Target: Topoisomerase I damage affected protein 2, from Agaricomycotina (possibly one domain of it): MMSPTGLRSPSNPRSAAASPRPSFDSDLLRAYMKKLLQSTLQTATWPPARERDRVKAWMKEIGERVKERMLEIQPRGYKYIVMTQINENLGQGGRADMVCHWEDTDTVAQEMFANESIICICVAFAVRTI

Starting antibody, heavy-chain (H:) and light-chain (L:) variable domains, each numbered sequentially as shown: VH: EVQLVESGGGLVQPGGSLRLSCAASEFDVELFGMSWVRQAPGKGLEWVSVINTLGRTYYADSVKGRFTISRDSSKNTLYLQMNSLRAEDTAVYYCARLKLSYVFEYWGQGTLVTVSS VL: DIQMTQPPSPLFASVGDRVTITCRASQSIKDELAWYQQKPGKAPKLLIYKASTLESGVPSRFSGSGSETEFTLTISSLQPDDFATYYCQQTYELPLTFGQGTKVEIK

Backbone model:
Amino acid sequence: MMSPTGLRSPSNPRSAAASPRPSFDSDLLRAYMKKLLQSTLQTATWPPARERDRVKAWMKEIGERVKERMLEIQPRGYKYIVMTQINENLGQGGRADMVCHWEDTDTVAQEMFANESIICICVAFAVRTI
Amino acid sequence: EVQLVESGGGLVQPGGSLRLSCAASEFDVELFGMSWVRQAPGKGLEWVSVINTLGRTYYADSVKGRFTISRDSSKNTLYLQMNSLRAEDTAVYYCARLKLSYVFEYWGQGTLVTVSS
Amino acid sequence: DIQMTQPPSPLFASVGDRVTITCRASQSIKDELAWYQQKPGKAPKLLIYKASTLESGVPSRFSGSGSETEFTLTISSLQPDDFATYYCQQTYELPLTFGQGTKVEIK
Repeated sequence: MMSPTGLRSPSNPRSAAASPRPSFDSDLLRAYMKKLLQSTLQTATWPPARERDRVKAWMKEIGERVKERMLEIQPRGYKYIVMTQINENLGQGGRADMVCHWEDTDTVAQEMFANESIICICVAFAVRTI
Repeated sequence: EVQLVESGGGLVQPGGSLRLSCAASEFDVELFGMSWVRQAPGKGLEWVSVINTLGRTYYADSVKGRFTISRDSSKNTLYLQMNSLRAEDTAVYYCARLKLSYVFEYWGQGTLVTVSS
Repeated sequence: DIQMTQPPSPLFASVGDRVTITCRASQSIKDELAWYQQKPGKAPKLLIYKASTLESGVPSRFSGSGSETEFTLTISSLQPDDFATYYCQQTYELPLTFGQGTKVEIK
């Protein structure tokens, strides 16, 4: 729905983080994560038990690439944690959420990939250091 | 299999220009850091340039201001534009994909650039 | 700039020998070191990264050790396929720099 307003909305920004201080661009990271998950897992199928090291390899590759991208975005001033989870897709349901005590400069990016055989969730945390 | 194929090398006079291409297959060049590394005949390896996944570029001092690294994601190709060529630029030029922290995990076969009058 | 130094080439060895190649950095690079193998007329091939992590598909006779400024590549039992030139590279900071190479030749 297009807004017909002639003026820029006077809405108060949610945080006071309209400051000139650089912050972590999580939208830039999520765009990369989405493309990376697609590229890595597009043809992936849940492997038989004898080949389960393949799942570990996918999780490690994804995690390291996401971490590297985060360092490219902001090489200093943050700590990064990347969690990658891959499950077999059996039609199961589930939900997860997160509650944090953190500062306005801390952020999280999450992306998901699923096909008929696997579900992958990747969560990347950027925590500002002193 | 991941493949990197360089082309565009050849003989060029000092002060001339040349553009090297590196066609990538089995991966998207946007998702990885990419680099050029050269090797003068009978000599060791020398890093030339890198482009990271954000598109930021970095150069060895010996080529800064003369060489430009770029990529074209629609053609899945990495480029090296080389201007104001000198005799010391004579080398085999390799295209390489970064693994992490500037590790070169895959290399092309190289293309020879000879700068001679 | 971080300078990487390898001992003078060549290093002579026979099939079956244990071969050790050293690499020294001019300042601490922590564990940010890679090793490459190059045969005449061929591109380099990654063997080891992060000083000691073996690249997938590389034979287990290759191993790496060291940290800070002193690093070694070890071939536990030299095979005919291992006669080549070996380069170390620091991956710690730009500009990226390589050692001069150590050529392993048949004794």

Every structure and every effect on binding described here was computed by a prediction model, not measured in a laboratory.

## Design 1: H:L54→H

This replacement sat in the second heavy-chain loop. In the parent sequence, H:L54 lay against target L28, R69, E72 and I73, filling a patch that was greasy at L28 and I73 and charged at its edges. Histidine brought a ring that is more polar than leucine's side chain.

The modelled interaction got far weaker, and the parent sequence stayed as it was. The model no longer settled on a reliable placement for the antibody, so no new contacts could be read. A likely reason is that histidine was a poorer partner for L28 and I73 than a purely nonpolar side chain.

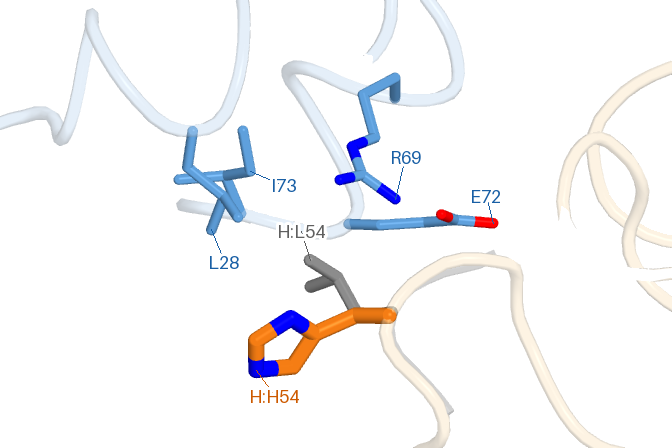
Close-up of H:L54→H laid onto the earlier design's pose, with the old side chain gray, the new one orange, and target L28, R69, E72 and I73 blue. Throughout, dashed lines are the polar contacts of just the one model drawn; the text follows the consensus of the predictions, so the two can differ.

## Design 2: H:N52→H/H:T53→A

Two neighbors in the second heavy-chain loop changed together. H:N52 rested against target E72. H:T53 did more: it touched Y32 and E72, and both its side chain and its backbone hydrogen-bonded to R69 and E72. Alanine kept a small side chain at 53 but had no hydroxyl group.

With both replacements in place, the modelled interaction became far weaker, so neither was carried forward. Again the predicted placement was too uncertain to give trustworthy contacts. The loss of the threonine hydroxyl, and with it the side-chain hydrogen bonds, probably contributed, but this design could not separate the two changes.

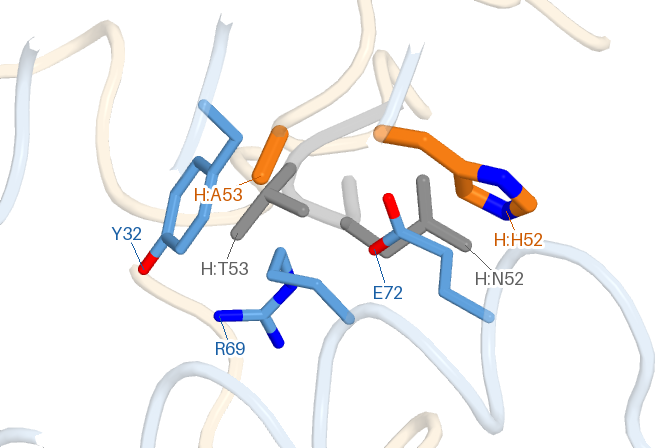
Close-up of H:N52→H/H:T53→A, with target Y32, R69 and E72.

## Design 3: H:T53→S/H:L100→F

Serine at H:53 kept the hydroxyl of threonine but dropped its methyl group. The second replacement lay in the third heavy-chain loop, where H:L100 made only slight contact with target E64, R65 and E68. Phenylalanine offered a larger, aromatic surface there.

The pair left the modelled interaction weaker than that of the parent sequence, which was kept. The whole predicted pose shifted. H:S53 still hydrogen-bonded to R69 and E72 through its side chain, but its backbone now reached only R69, and the contacts with Y32 and the packing against E72 were gone. H:F100 lay against E64. The missing methyl group may explain the lost packing at 53, though the shift in pose and the paired change left this design ambiguous by itself.

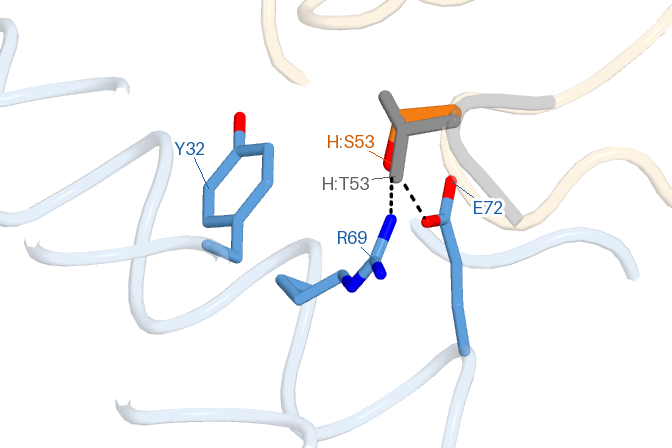
Close-up of H:T53→S, the old binder laid onto the new pose, with target Y32, R69 and E72.

## Design 4: H:L100→F

Here the phenylalanine was tried alone, with threonine still at H:53. As before, the leucine it replaced made only light contact with target E64, R65 and E68.

This time the modelled interaction got stronger, and H:F100 joined the parent sequence. The new ring lay against E64 and R65. Its greater size and flat aromatic face probably suited the nonpolar stretches of these long side chains and the positive charge of R65. The comparison with Design 3 was also informative: the two differed only at H:53, which points to serine as the cause of the weaker prediction there.

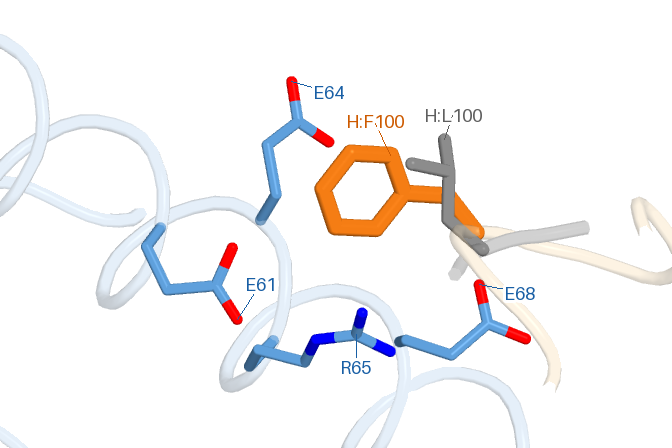
Close-up of H:L100→F, with target E61, E64, R65 and E68.

## Design 5: H:R56→E

H:R56, at the far side of the second heavy-chain loop, hydrogen-bonded through its side chain to the backbone of target E72. Glutamate reversed the charge at this position, placing a negative group near a negative target residue.

The modelled interaction was essentially unchanged, and the parent sequence kept its arginine. H:E56 made only faint contact with E72, and the hydrogen bond was gone. That bond therefore seemed to add little to the prediction, although the contacts did not show what made up for its loss.

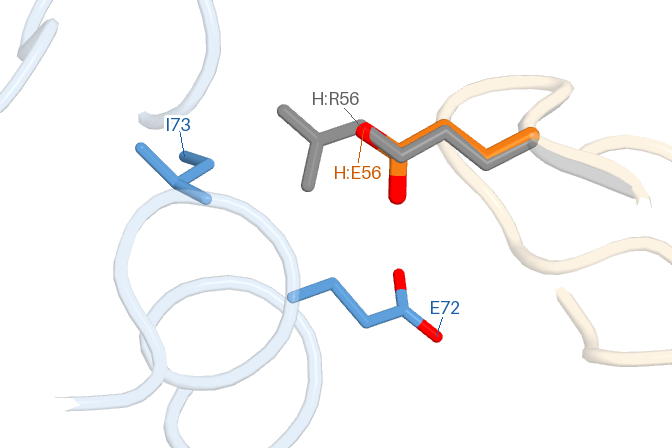
Close-up of H:R56→E, with target E72 and I73.

## Design 6: H:S101→G/H:V103→P

Both changes fell in the third heavy-chain loop. The backbone of H:S101 hydrogen-bonded to target E68, while H:V103 had no steady contact with the target. Glycine loosens a chain and proline stiffens it, so the pair could alter the loop's shape as well as its surface.

The modelled interaction grew stronger, and both replacements were carried forward. H:G101 kept the backbone hydrogen bond to E68, and H:P103 still touched nothing on the target. The visible gain was next door, where H:F100 now also lay against E61. A reshaped loop may have helped the ring settle, but the two replacements were never tested apart, so neither can claim the credit.

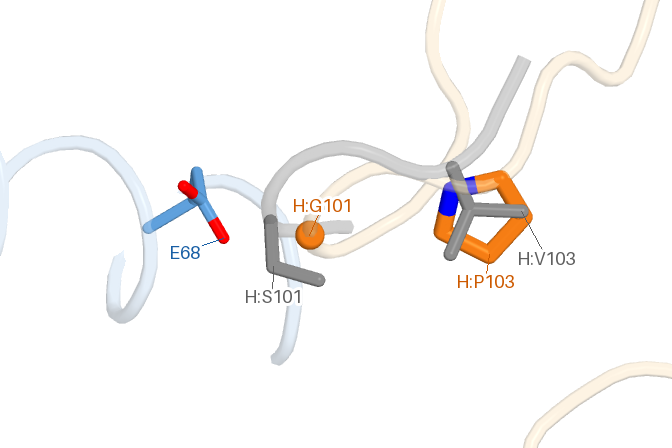
Close-up of H:S101→G/H:V103→P, with target E68.

## Design 7: H:F100→L

This replacement restored the original leucine at H:100, now beside G101 and P103. The phenylalanine in the parent sequence lay against target E61, E64 and R65.

The modelled interaction became far weaker, and phenylalanine was retained. The pose shifted, and H:L100 lay against E68 instead. Leucine has neither the reach nor the aromatic face of phenylalanine, which fits the result of Design 4 as well.

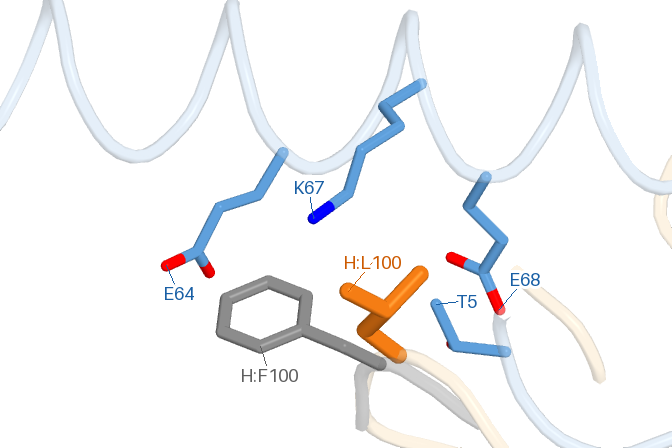
Close-up of H:F100→L, the old binder laid onto the new pose, with target T5, E64, K67 and E68.

## Design 8: L:L94→R

The only light-chain replacement fell in the third light-chain loop. L:L94 had no steady contact with the target. Arginine exchanged a greasy side chain for a long, positively charged one.

The modelled interaction got stronger, and L:R94 entered the parent sequence. Yet the arginine made no steady contact with the target either. The contacts do not explain this gain; any effect was presumably indirect.

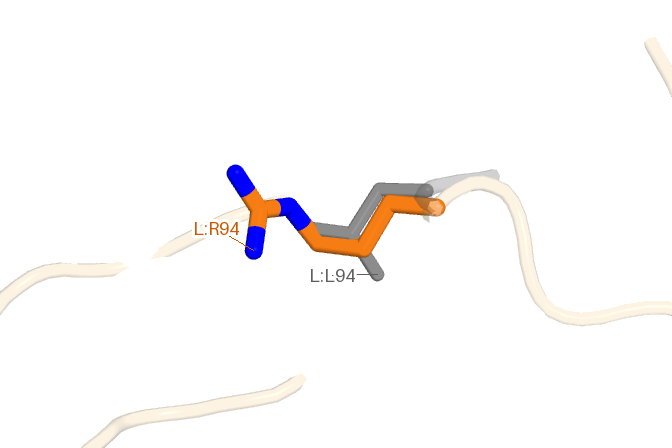
Close-up of L:L94→R, with no target residue near enough to be drawn.

## Design 9: H:L31→Q/H:R56→K

In the first heavy-chain loop, H:L31 lay against target Y32 and K35 and hydrogen-bonded to Y32 through its backbone. Glutamine was similar in length but polar. In the second loop, H:R56 again hydrogen-bonded to the backbone of E72, and lysine preserved its positive charge.

Together these replacements made the modelled interaction far weaker, and the parent sequence was left alone. No dependable placement emerged from which to read new contacts. Swapping a nonpolar side chain for a polar one against the ring of Y32 is a plausible cause, but the share belonging to lysine remained unknown.

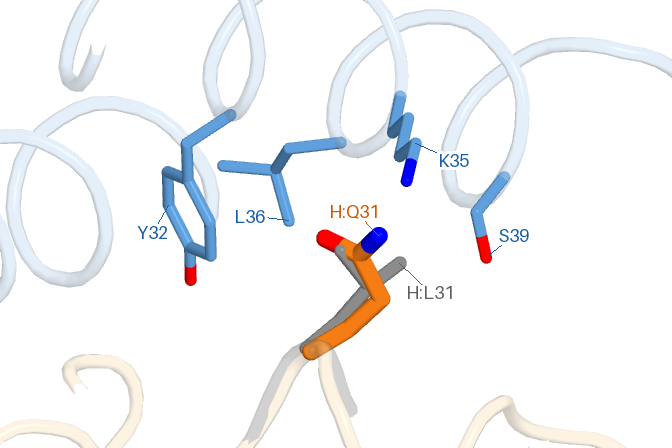
Close-up of H:L31→Q laid onto the earlier design's pose, with target Y32, K35, L36 and S39.

## Design 10: H:T53→N

H:T53 came up again, this time alone. It still touched target Y32 and E72 and hydrogen-bonded to R69 and E72 through both side chain and backbone. Asparagine is also able to hydrogen-bond, but it is larger and has no methyl group.

The modelled interaction turned out far weaker, so threonine stayed. H:N53 kept a backbone hydrogen bond to R69 and lay against that residue, but lost its links to Y32 and E72. Nearby, H:N52 gained a hydrogen bond to E72, H:L54 lost its contact with R69, and H:K99 lost its backbone hydrogen bond to R65. The bulkier amide probably fitted this tight spot poorly.

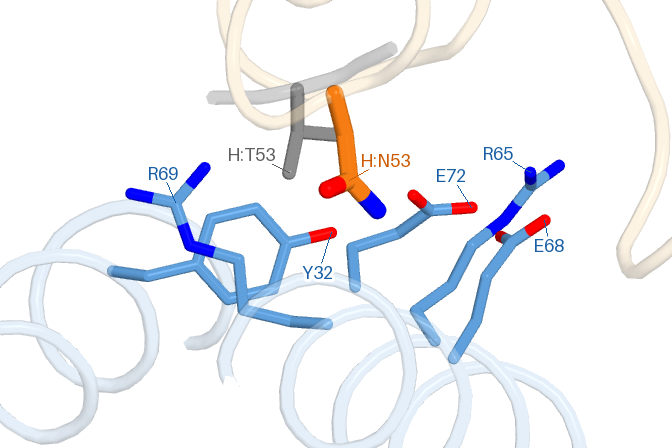
Close-up of H:T53→N, with target Y32, R65, E68, R69 and E72.

## Design 11: H:L98→Y

H:L98, in the third heavy-chain loop, hydrogen-bonded to target R65 through its backbone. Because the side chain was not the part making that bond, a tyrosine could in principle have kept it.

The modelled interaction came out weaker, and leucine was kept. H:Y98 had only marginal contact with R65, and its backbone bond was lost, as was the one from neighboring H:K99. The larger ring may have pushed this stretch of backbone out of place.

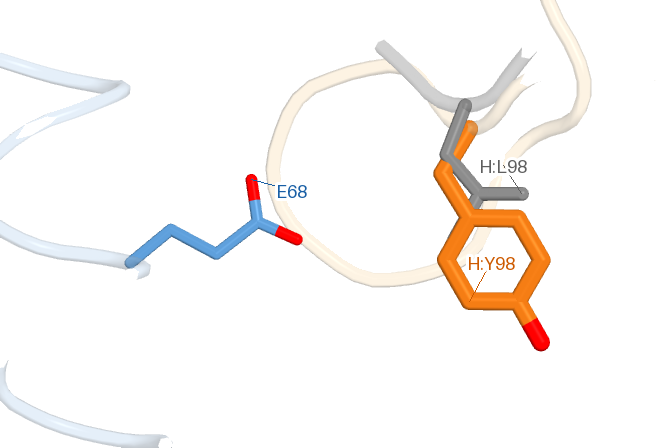
Close-up of H:L98→Y, with target E68.

## Design 12: H:L54→P

This design returned to H:L54, still set against target L28, R69, E72 and I73. Proline is nonpolar like leucine, but smaller and rigid.

Once more the modelled interaction was far weaker, and the parent sequence did not change. The model gave no reliable placement. Since proline is also nonpolar, greasiness alone did not seem to be enough; leucine's size and flexibility probably mattered too.

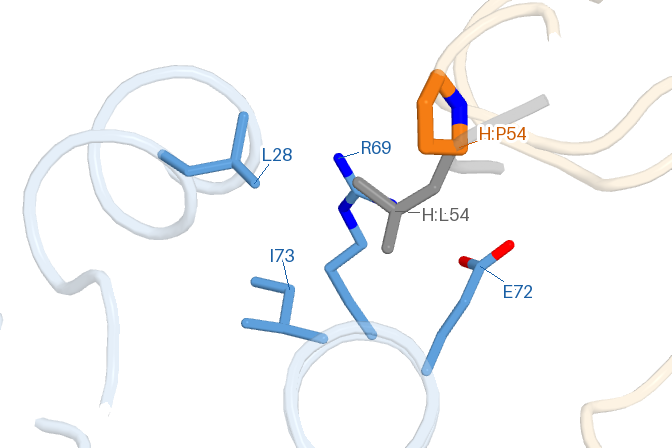
Close-up of H:L54→P, with target L28, R69, E72 and I73.

## Design 13: H:R56→N

The side chain of H:R56 was still hydrogen-bonded to the backbone of target E72. Asparagine was polar but shorter and uncharged.

The modelled interaction weakened, and arginine remained. H:N56 had no steady contact with the target, probably because it was too short to reach. Glutamate had lost the same hydrogen bond at almost no predicted cost, so that bond alone does not account for the difference.

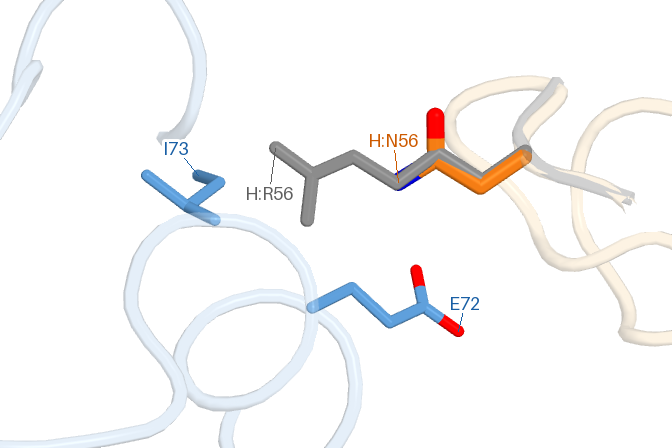
Close-up of H:R56→N, with target E72 and I73.

## Design 14: H:F32→S

H:F32, in the first heavy-chain loop, lay against target R65. Serine replaced its broad aromatic ring with a small polar group.

The modelled interaction was weaker, and phenylalanine was kept. H:S32 scarcely met R65. H:R97 gained a salt bridge with E61, but this did not make up the difference. The likely loss was the aromatic surface against the long, positively charged arginine.

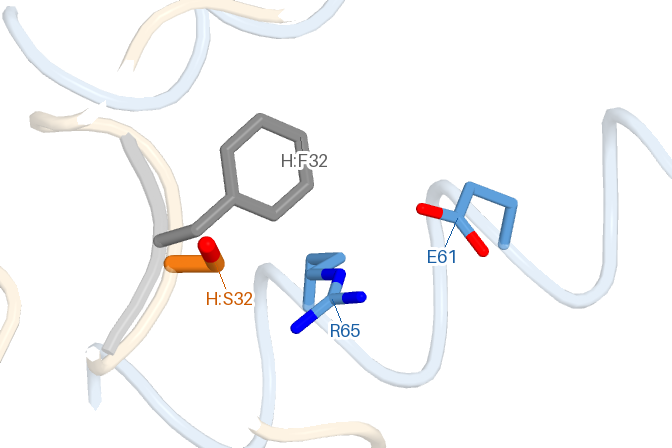
Close-up of H:F32→S, with target E61 and R65.

## Design 15: H:G101→R

By now H:G101 made only light contact with target E68. Arginine added a long, positively charged side chain beside that negative residue, an apparently favorable match of charge.

Nevertheless, the modelled interaction became far weaker, and glycine stayed. H:R101 also made only light contact with E68, so the contacts do not explain the size of the drop. A large side chain may simply have been hard to accommodate here.

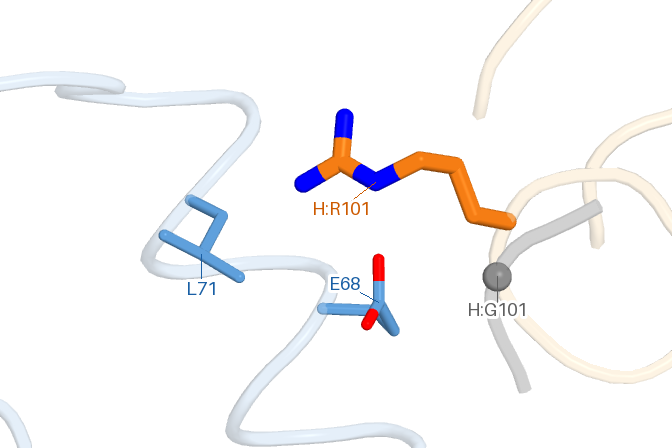
Close-up of H:G101→R, with target E68 and L71.

## The final sequence

The best design was the parent sequence left by Design 8, carrying H:L100→F, H:S101→G/H:V103→P and L:L94→R. Its modelled interaction was far stronger than that of the starting antibody.

Final antibody, heavy and light chains: VH: EVQLVESGGGLVQPGGSLRLSCAASEFDVELFGMSWVRQAPGKGLEWVSVINTLGRTYYADSVKGRFTISRDSSKNTLYLQMNSLRAEDTAVYYCARLKFGYPFEYWGQGTLVTVSS VL: DIQMTQPPSPLFASVGDRVTITCRASQSIKDELAWYQQKPGKAPKLLIYKASTLESGVPSRFSGSGSETEFTLTISSLQPDDFATYYCQQTYERPLTFGQGTKVEIK

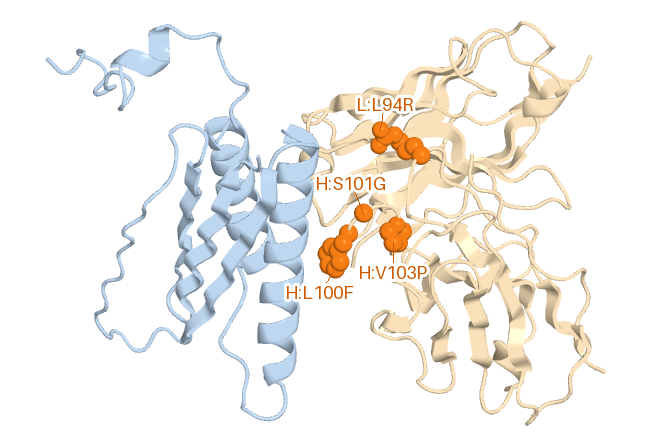
The whole final complex, with the target pale blue, the binder pale orange, and the side chains that differ from the start shown as orange spheres.

## What this target wants from a binder

The predictions favored a heavy chain that combined nonpolar contacts with well-placed hydrogen bonds along a highly charged helical surface.

At H:54, they favored leucine against target L28 and I73; polar histidine and small, rigid proline both fared far worse. At H:53, threonine was best, its methyl group and hydroxyl both apparently useful near Y32, R69 and E72. Serine and asparagine were poorer, and alanine failed alongside a change at H:52. H:31 probably wants a nonpolar side chain against Y32 and K35, though glutamine was tested only together with a second change.

Around R65, aromatic rings did well: phenylalanine at H:100 and at H:32 outdid leucine and serine respectively. H:98 was better as leucine than as tyrosine, perhaps because its backbone had to stay in place to bond with R65. At H:101, a small residue was expected to serve better than arginine, despite the nearby negative charge of E68.

H:56 was more tolerant: glutamate matched arginine, while asparagine did worse. The benefit of G101 with P103 belongs to the pair, and that of L:R94 has no visible contact behind it. The salt bridges from H:E30 to K35 and from H:E105 to R65 were present throughout the final interface but never tested, so keeping them is a sensible precaution, not a demonstrated need.